# Fitting a minibinder to the helices of Ccon26_18480

The helices of the nucleoid-associated protein Ccon26_18480 pose a problem of mixed chemistry. Leucine, methionine and phenylalanine lie among charged and polar residues, so a binder has to cover greasy surface without crowding it or burying polar groups that have no partner.

Target sequence: MFEGFDFSKMGQMLEDVQKQAKQMEEESKNKEFGAKSGGGLVSVRANGSGEILDISIDDSLLEDKESMQILLISAINDVLKSVEADKKNTASRMLGGLASMGIK

Starting minibinder, 92 residues: SNNASSNEILDDVVGALRDALGKMKAGEPEDVIEAAFDRVLEAFERFGLLETALRVIEFLYRNSAPRHHALFRRVLRKLRRLIRRARRRANQ

Folding the sequences together gives this model.
Amino acid sequence: MFEGFDFSKMGQMLEDVQKQAKQMEEESKNKEFGAKSGGGLVSVRANGSGEILDISIDDSLLEDKESMQILLISAINDVLKSVEADKKNTASRMLGGLASMGIK
Amino acid sequence: SNNASSNEILDDVVGALRDALGKMKAGEPEDVIEAAFDRVLEAFERFGLLETALRVIEFLYRNSAPRHHALFRRVLRKLRRLIRRARRRANQ
């Protein structure tokens, strides 16, 4: 074993992780996530970048602003939680690959 | 945030790791280096990645010179306590 850290090797590994992260950013736009609230009266879709792609609201809610607002907030928060979970899982896999030298 | 969020996790964690490793390379005092690794653990914890942190810190320990082993053992002890605490909260 080298007398200390091989700082060149470590620097390269960290650079590789950052390069992979940039490539994954482009791929995240192609992932889609959905959530529903009110038994499906509200449905929201987002991509892996956290951009809301679509909102569907049942006509029964159009005269009930308060219920619509509550159900929208619920569905949006749920879909954003799913996006954040995916980002975490992706980062975990990439950082774990660093540690295991190829867990992939 | 939006597009920056997926890179933000890795930028924060990698940035903290680079800072801690840079301080080790520069021969900074051990308490300064340990504080930098505390920030590494905080970054992993903030994003809920403590199990991943264990793999990373164990890798660094295995590849470190003996003079750093006491430091990494302290960091690992702190990390294992954080993991146990997080698991207890998940079981509530």

All structures and binding effects described here came from computer modelling, not from measurement. In each trial, a script made a pair of swaps in the binder, and the variant was compared with the best design so far, called the reference.

## 1. K25→V and L60→M

Binder K25 in helix 1 lost its charge, and L60 in helix 3 became a more flexible methionine. The starting design could not be placed reliably on the target, so their contacts were unknown. Computed binding stayed about level, and the start remained the reference. The variant's placement was also uncertain.

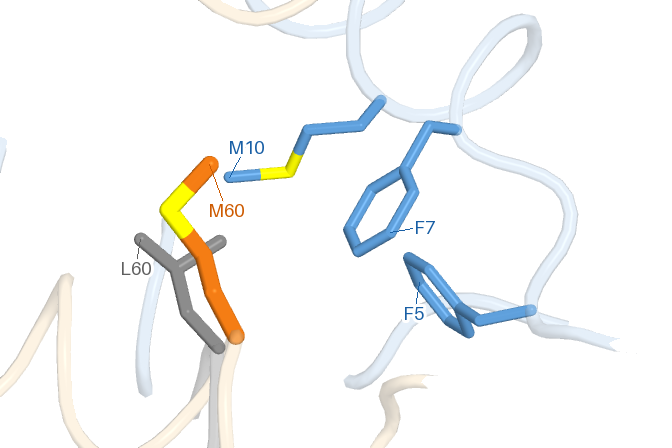
L60→M near target F5, F7 and M10, with the old side chain gray, the new one orange and target residues blue. Only one of the repeated predictions is pictured each time, with dashes for its possible hydrogen bonds; the text counts only contacts that most of the models share.

## 2. V13→L and L17→W

Both swaps enlarged hydrophobic side chains in binder helix 1, neither with known partners. The modelled interaction got weaker, and the pair was dropped. The bulky tryptophan may have been hard to accommodate, but there was no dependable structure to show it.

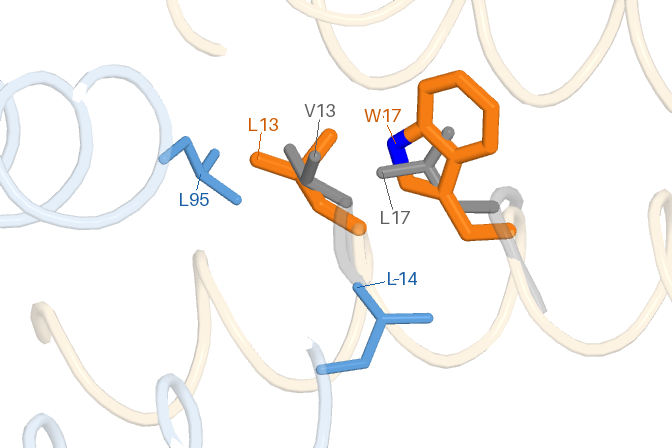
L17→W and V13→L beside target L14 and L95.

## 3. V14→A and L21→G

Here two hydrophobic residues of binder helix 1, also without assigned contacts, were cut back. Computed binding went down, so the reference stood. The complex remained ill defined, although lost nonpolar surface and glycine's tendency to loosen helices were both plausible causes.

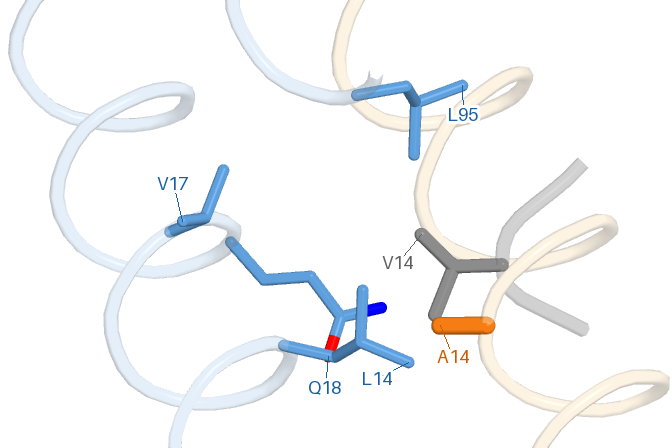
V14→A with target L14, V17, Q18 and L95.

## 4. I9→V and G48→N

Binder I9 in helix 1 was shortened by a carbon, and the loop residue G48 gained an amide side chain. What either had touched was unknown. The result was a weaker modelled interaction, and neither swap was kept. No trustworthy contacts were available to explain it.

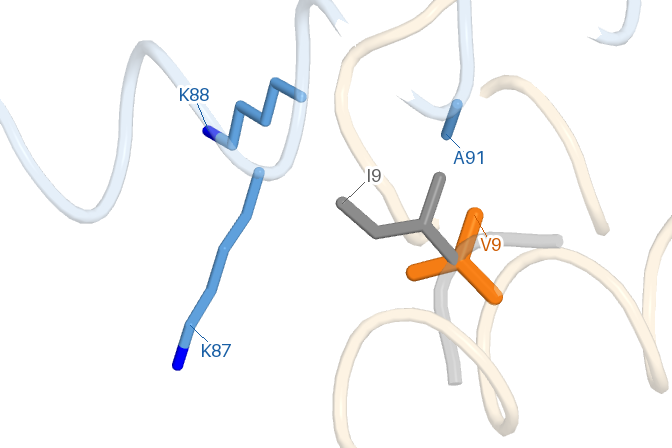
I9→V near target K87, K88 and A91.

## 5. S1→D and R18→L

An acid replaced S1 at the binder's tip, and leucine replaced R18 in helix 1, making the chain more negative at positions with no established partners. Computed binding hardly moved. The variant found no clear placement and was set aside.

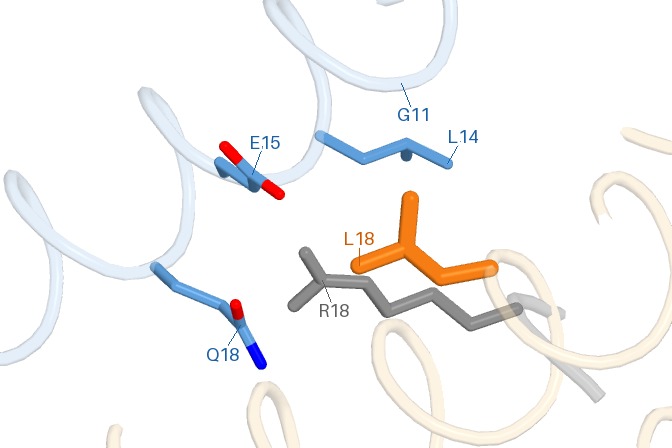
R18→L alongside target G11, L14, E15 and Q18.

## 6. A65→L and F72→L

The binder gained bulk at loop residue A65 and lost an aromatic ring at F72 in helix 4. Neither had defined contacts. The modelled interaction was about as strong as before, leaving the reference unchanged and the binding geometry unresolved.

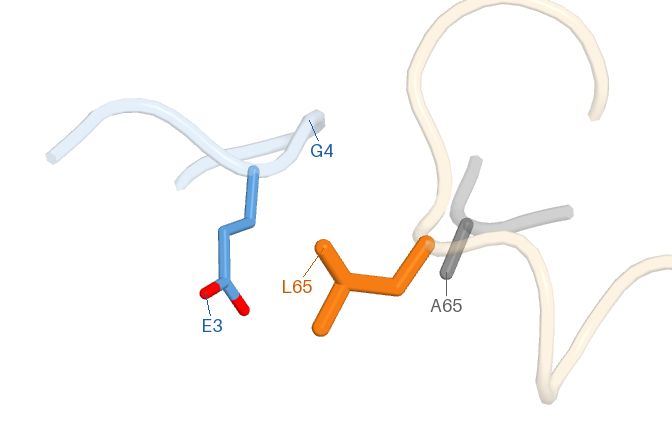
A65→L near target E3 and G4.

## 7. I9→W and R18→I

In binder helix 1, whose contacts were undetermined, I9 became a large aromatic and R18 a branched hydrophobe. Computed binding fell, and the variant was discarded without a reliable placement. Both smaller and larger replacements for I9 had now accompanied losses, which hinted that isoleucine suited the position, though neither was tested alone.

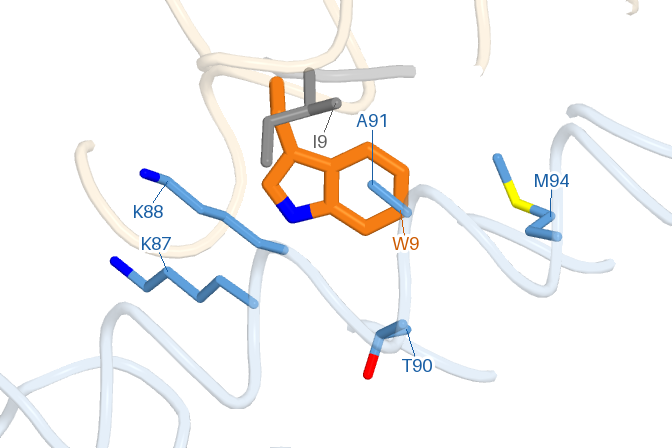
I9→W with target K87, K88, T90, A91 and M94.

## 8. N3→L and L49→F

Binder N3, in the opening loop, became hydrophobic, while L49 in helix 3 became aromatic. Their original partners were unknown. The swaps made little difference to computed binding, yielded no well-defined complex and were not carried forward.

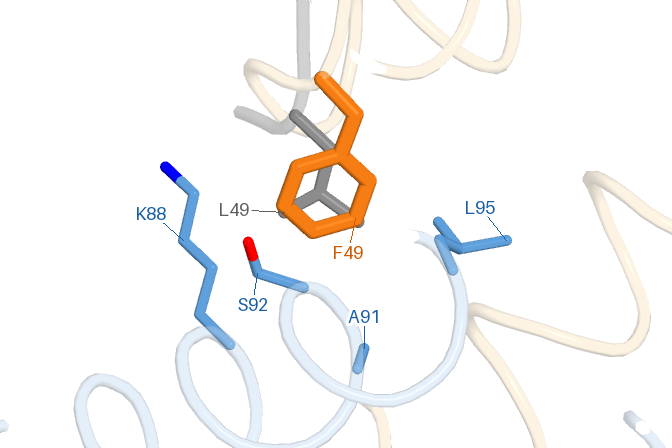
L49→F beside target K88, A91, S92 and L95.

## 9. K25→R and A65→I

These swaps preserved the positive charge at binder K25 in helix 1 and enlarged loop residue A65, again without known contacts. The modelled interaction was essentially unchanged, and the reference stayed. Placement remained uncertain, and neither position had shown a clear preference among the residues tried.

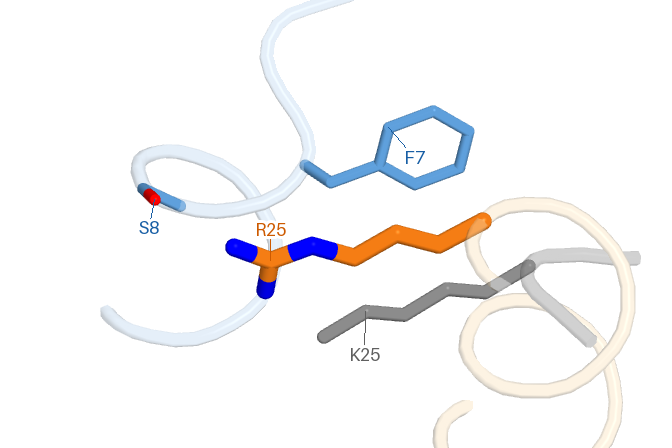
K25→R near target F7 and S8.

## 10. S6→L and N7→T

Early in binder helix 1, the small polar S6 became leucine and N7 became threonine. Neither had assignable contacts. Computed binding went up sharply, and this variant became the reference.

The binder now had a well-defined position. Its L6 nestled against target A21, M24, T90 and A91, while its T7 hydrogen-bonded to target E25 through both backbone and side chain. Leucine probably supplied a hydrophobic anchor bridging two helical stretches of the target, with threonine satisfying the neighbouring carboxylate. Because the swaps came together, their shares of the gain could not be separated.

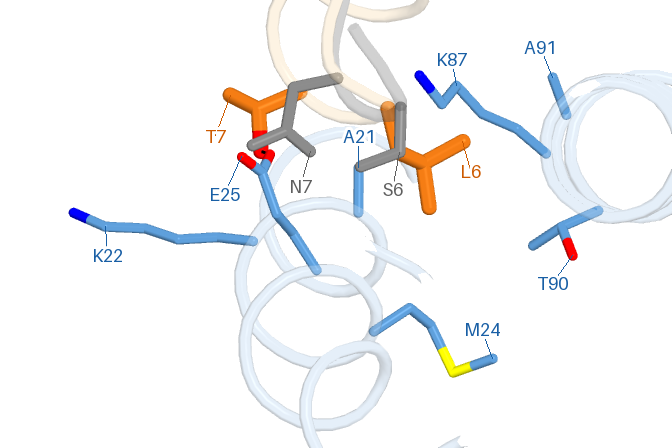
S6→L and N7→T among target A21, M24, E25, T90 and A91.

## 11. T52→Y and N63→G

Both swaps lay in binder helix 3. T52 had hydrogen-bonded to target S92 and rested against S92 and L95. Binder N63 had lain against target F5, with a hydrogen bond joining their backbones. The modelled interaction became much weaker, and the pair was rejected.

Binder Y52 still touched target S92 but lost the hydrogen bond and the L95 contact, and G63 only grazed target F2 and F5. Binder R55 also lost its hydrogen bond to target S92. Both ends of the helix appeared to have loosened their hold.

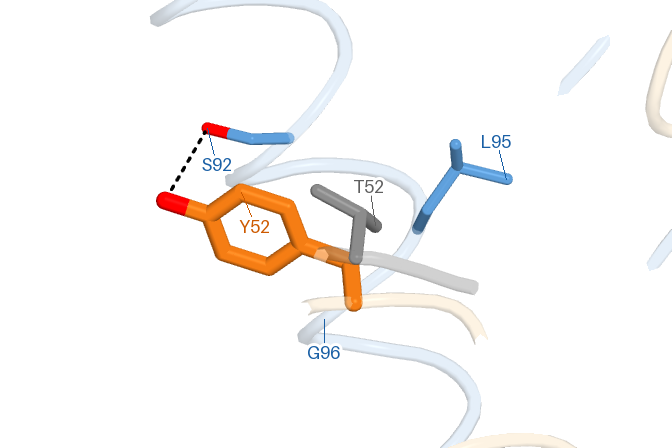
T52→Y with target S92, L95 and G96.

## 12. V14→I and A65→S

Binder V14 in helix 1 had contacted target L14 and Q18, while loop residue A65 had just brushed target G4. Computed binding held steady, so the reference was retained. The new I14 additionally reached target V17, and S65 made no lasting contact. An extra contact evidently did not guarantee a predicted gain.

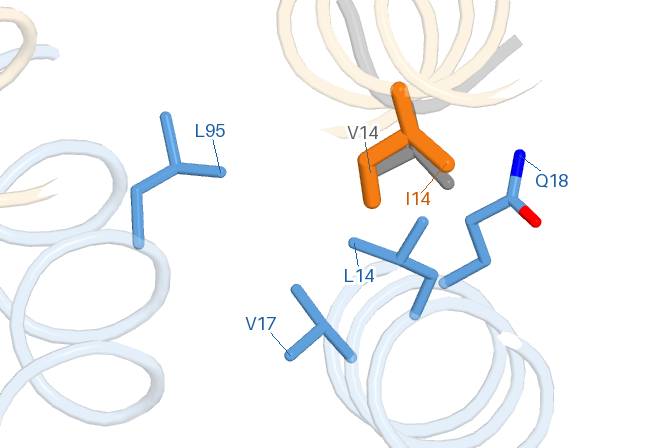
V14→I beside target L14, V17, Q18 and L95.

## 13. L6→F and R18→F

Phenylalanine replaced two residues of binder helix 1: L6, which had sat among target A21, M24, T90 and A91, and R18, which had leaned on target L14. Computed binding dropped steeply, and both swaps were abandoned.

Binder F6 no longer touched target A91, although F18 met target G11 as well as L14. Binder I9 and L10 lost target K87 and V17, respectively. A rigid ring at position 6 may have displaced this end of the helix, but F18 could also have contributed.

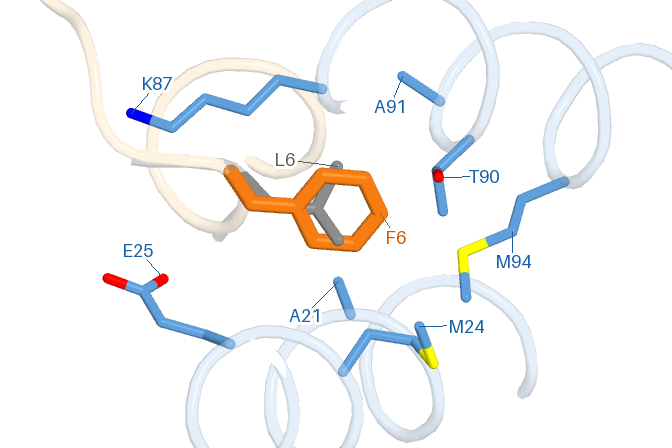
L6→F among target A21, M24, T90, A91 and M94.

## 14. L49→D and F59→L

In binder helix 3, L49 had skimmed target K88, A91, S92 and L95, and F59 had covered target M10, A99 and G102. The modelled interaction weakened, leaving the reference in place.

Binder D49 hydrogen-bonded to target S92 while binder T52 lost that bond, and L59 fell short of target M10. Binder F47 gained contacts with target K88, A91 and S92, but binder I9 and R18 parted from target K87 and L14, respectively. Shorter reach at 59 or a charge beside nonpolar surface at 49 could have explained the loss.

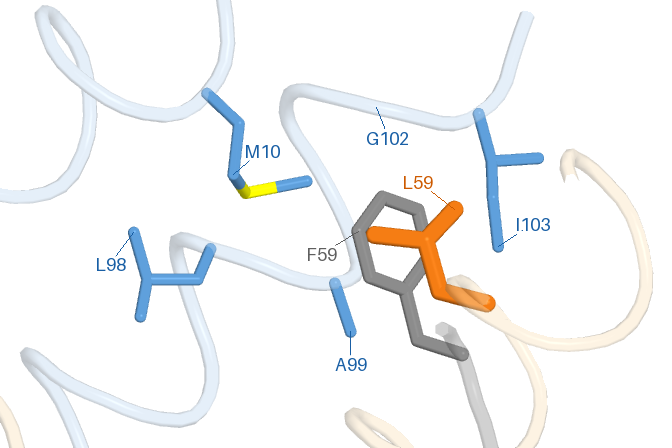
F59→L near target M10, L98, A99 and G102.

## 15. M24→T and V56→Y

Binder M24 in helix 1 had rested on target F7, and V56 in helix 3 had made only glancing contact with target L95. A large fall in computed binding followed, and the variant was dropped.

Binder T24 still met target F7, and Y56 reached target L14 and L98. Binder K25 gained a hydrogen bond to target S8, and F59 a contact with target F5, yet binder I9 and L21 lost target K87 and F5, respectively. Tyrosine may have acted as a wedge, though the threonine could not be cleared of blame.

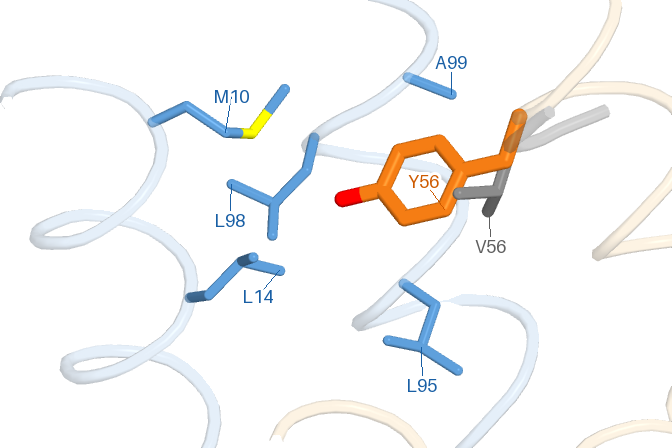
V56→Y with target M10, L14, L95 and L98.

## 16. T52→Y and N63→V

Tyrosine at binder position 52 was now paired with valine at 63. In the reference, these helix 3 residues had hydrogen-bonded to target S92 and the F5 backbone, respectively. The modelled interaction got far weaker, and neither swap was kept.

Both bonds vanished, along with that between binder R55 and target S92. Binder Y52 still lay against S92, while V63 only brushed target M1. Binder F59 gained target F5, but binder L21 lost it, and I9 left target K87. The repeated Y52 was a natural suspect, although both variants carrying it also lacked N63.

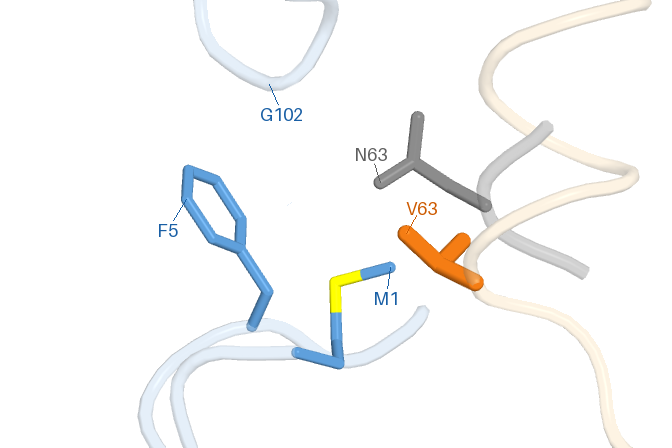
N63→V near target M1, F5 and G102.

## 17. F47→Y and F59→M

Binder F47 in helix 2 had made no persistent target contact, whereas F59 in helix 3 had touched target M10, A99 and G102. Computed binding went up, making this the new reference.

Binder Y47 lightly touched target K88, and M59 kept the partners of the ring it replaced, including target M10, which leucine had missed. Methionine may have combined sufficient reach with a more adaptable shape, but the contacts changed too little to show which swap mattered.

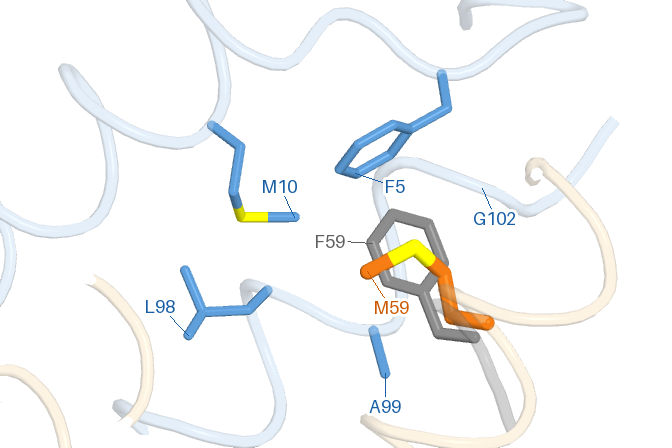
F59→M beside target F5, M10, A99 and G102.

## 18. L10→V and R55→E

Binder L10 in helix 1 had spanned target V17, A21, A91 and L95. In the current reference, R55 in helix 3 had only grazed target S92 and A99. The modelled interaction got stronger, and both swaps were kept.

Binder V10 settled against target V17, Q18 and A21, E55 skimmed target G96 and A99, and binder L6 gained target M94. The smaller valine perhaps let L6 seat more fully, although the charge reversal at 55 might also have helped.

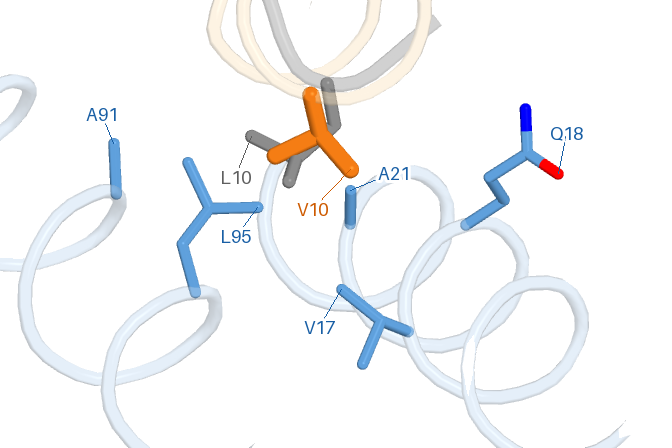
L10→V among target V17, Q18, A21, A91 and L95.

## The resulting design and the target's preferences

The variant from trial 18 ranked highest, with computed binding far above that of the start and a confidently predicted interface. It carried S6→L, N7→T, L10→V, F47→Y, R55→E and F59→M.

Final sequence: SNNASLTEIVDDVVGALRDALGKMKAGEPEDVIEAAFDRVLEAFERYGLLETALEVIEMLYRNSAPRHHALFRRVLRKLRRLIRRARRRANQ

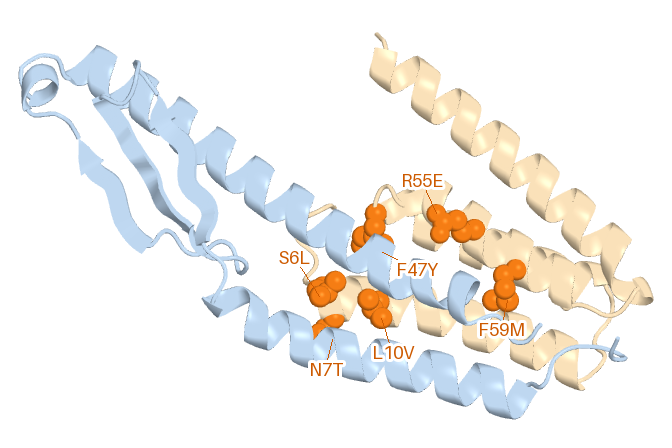
The whole final complex, with the target pale blue, the binder pale orange and side chains that differ from the start as orange spheres.

The predictions favored an aliphatic face on binder helix 1. Leucine at 6 lay among target A21, M24, T90, A91 and M94, and a compact valine at 10 met target V17, Q18 and A21. Binder I9, V13, V14, L17 and L21 extended this face. On helix 3, a long, flexible methionine at 59 reached target M10, A99 and G102, while binder M24, L60, N63, S64 and F72 gathered around target F5.

Polar partners completed the modelled interface. Small hydroxyl-bearing residues at binder 5 and 7 bonded to target E25, and another at 52 to target S92. Binder D11 and R18 bonded to target Q18.

The predictions argued against aromatic rings at binder 6, 52 and 56, tryptophan at 9 or 17, trimming 14 and 21 together, and glycine or valine at 63, although each warning rested on paired swaps. Overall, they favored moderately sized hydrophobic side chains along the target's helices, with hydrogen-bonding partners kept for target E25 and S92.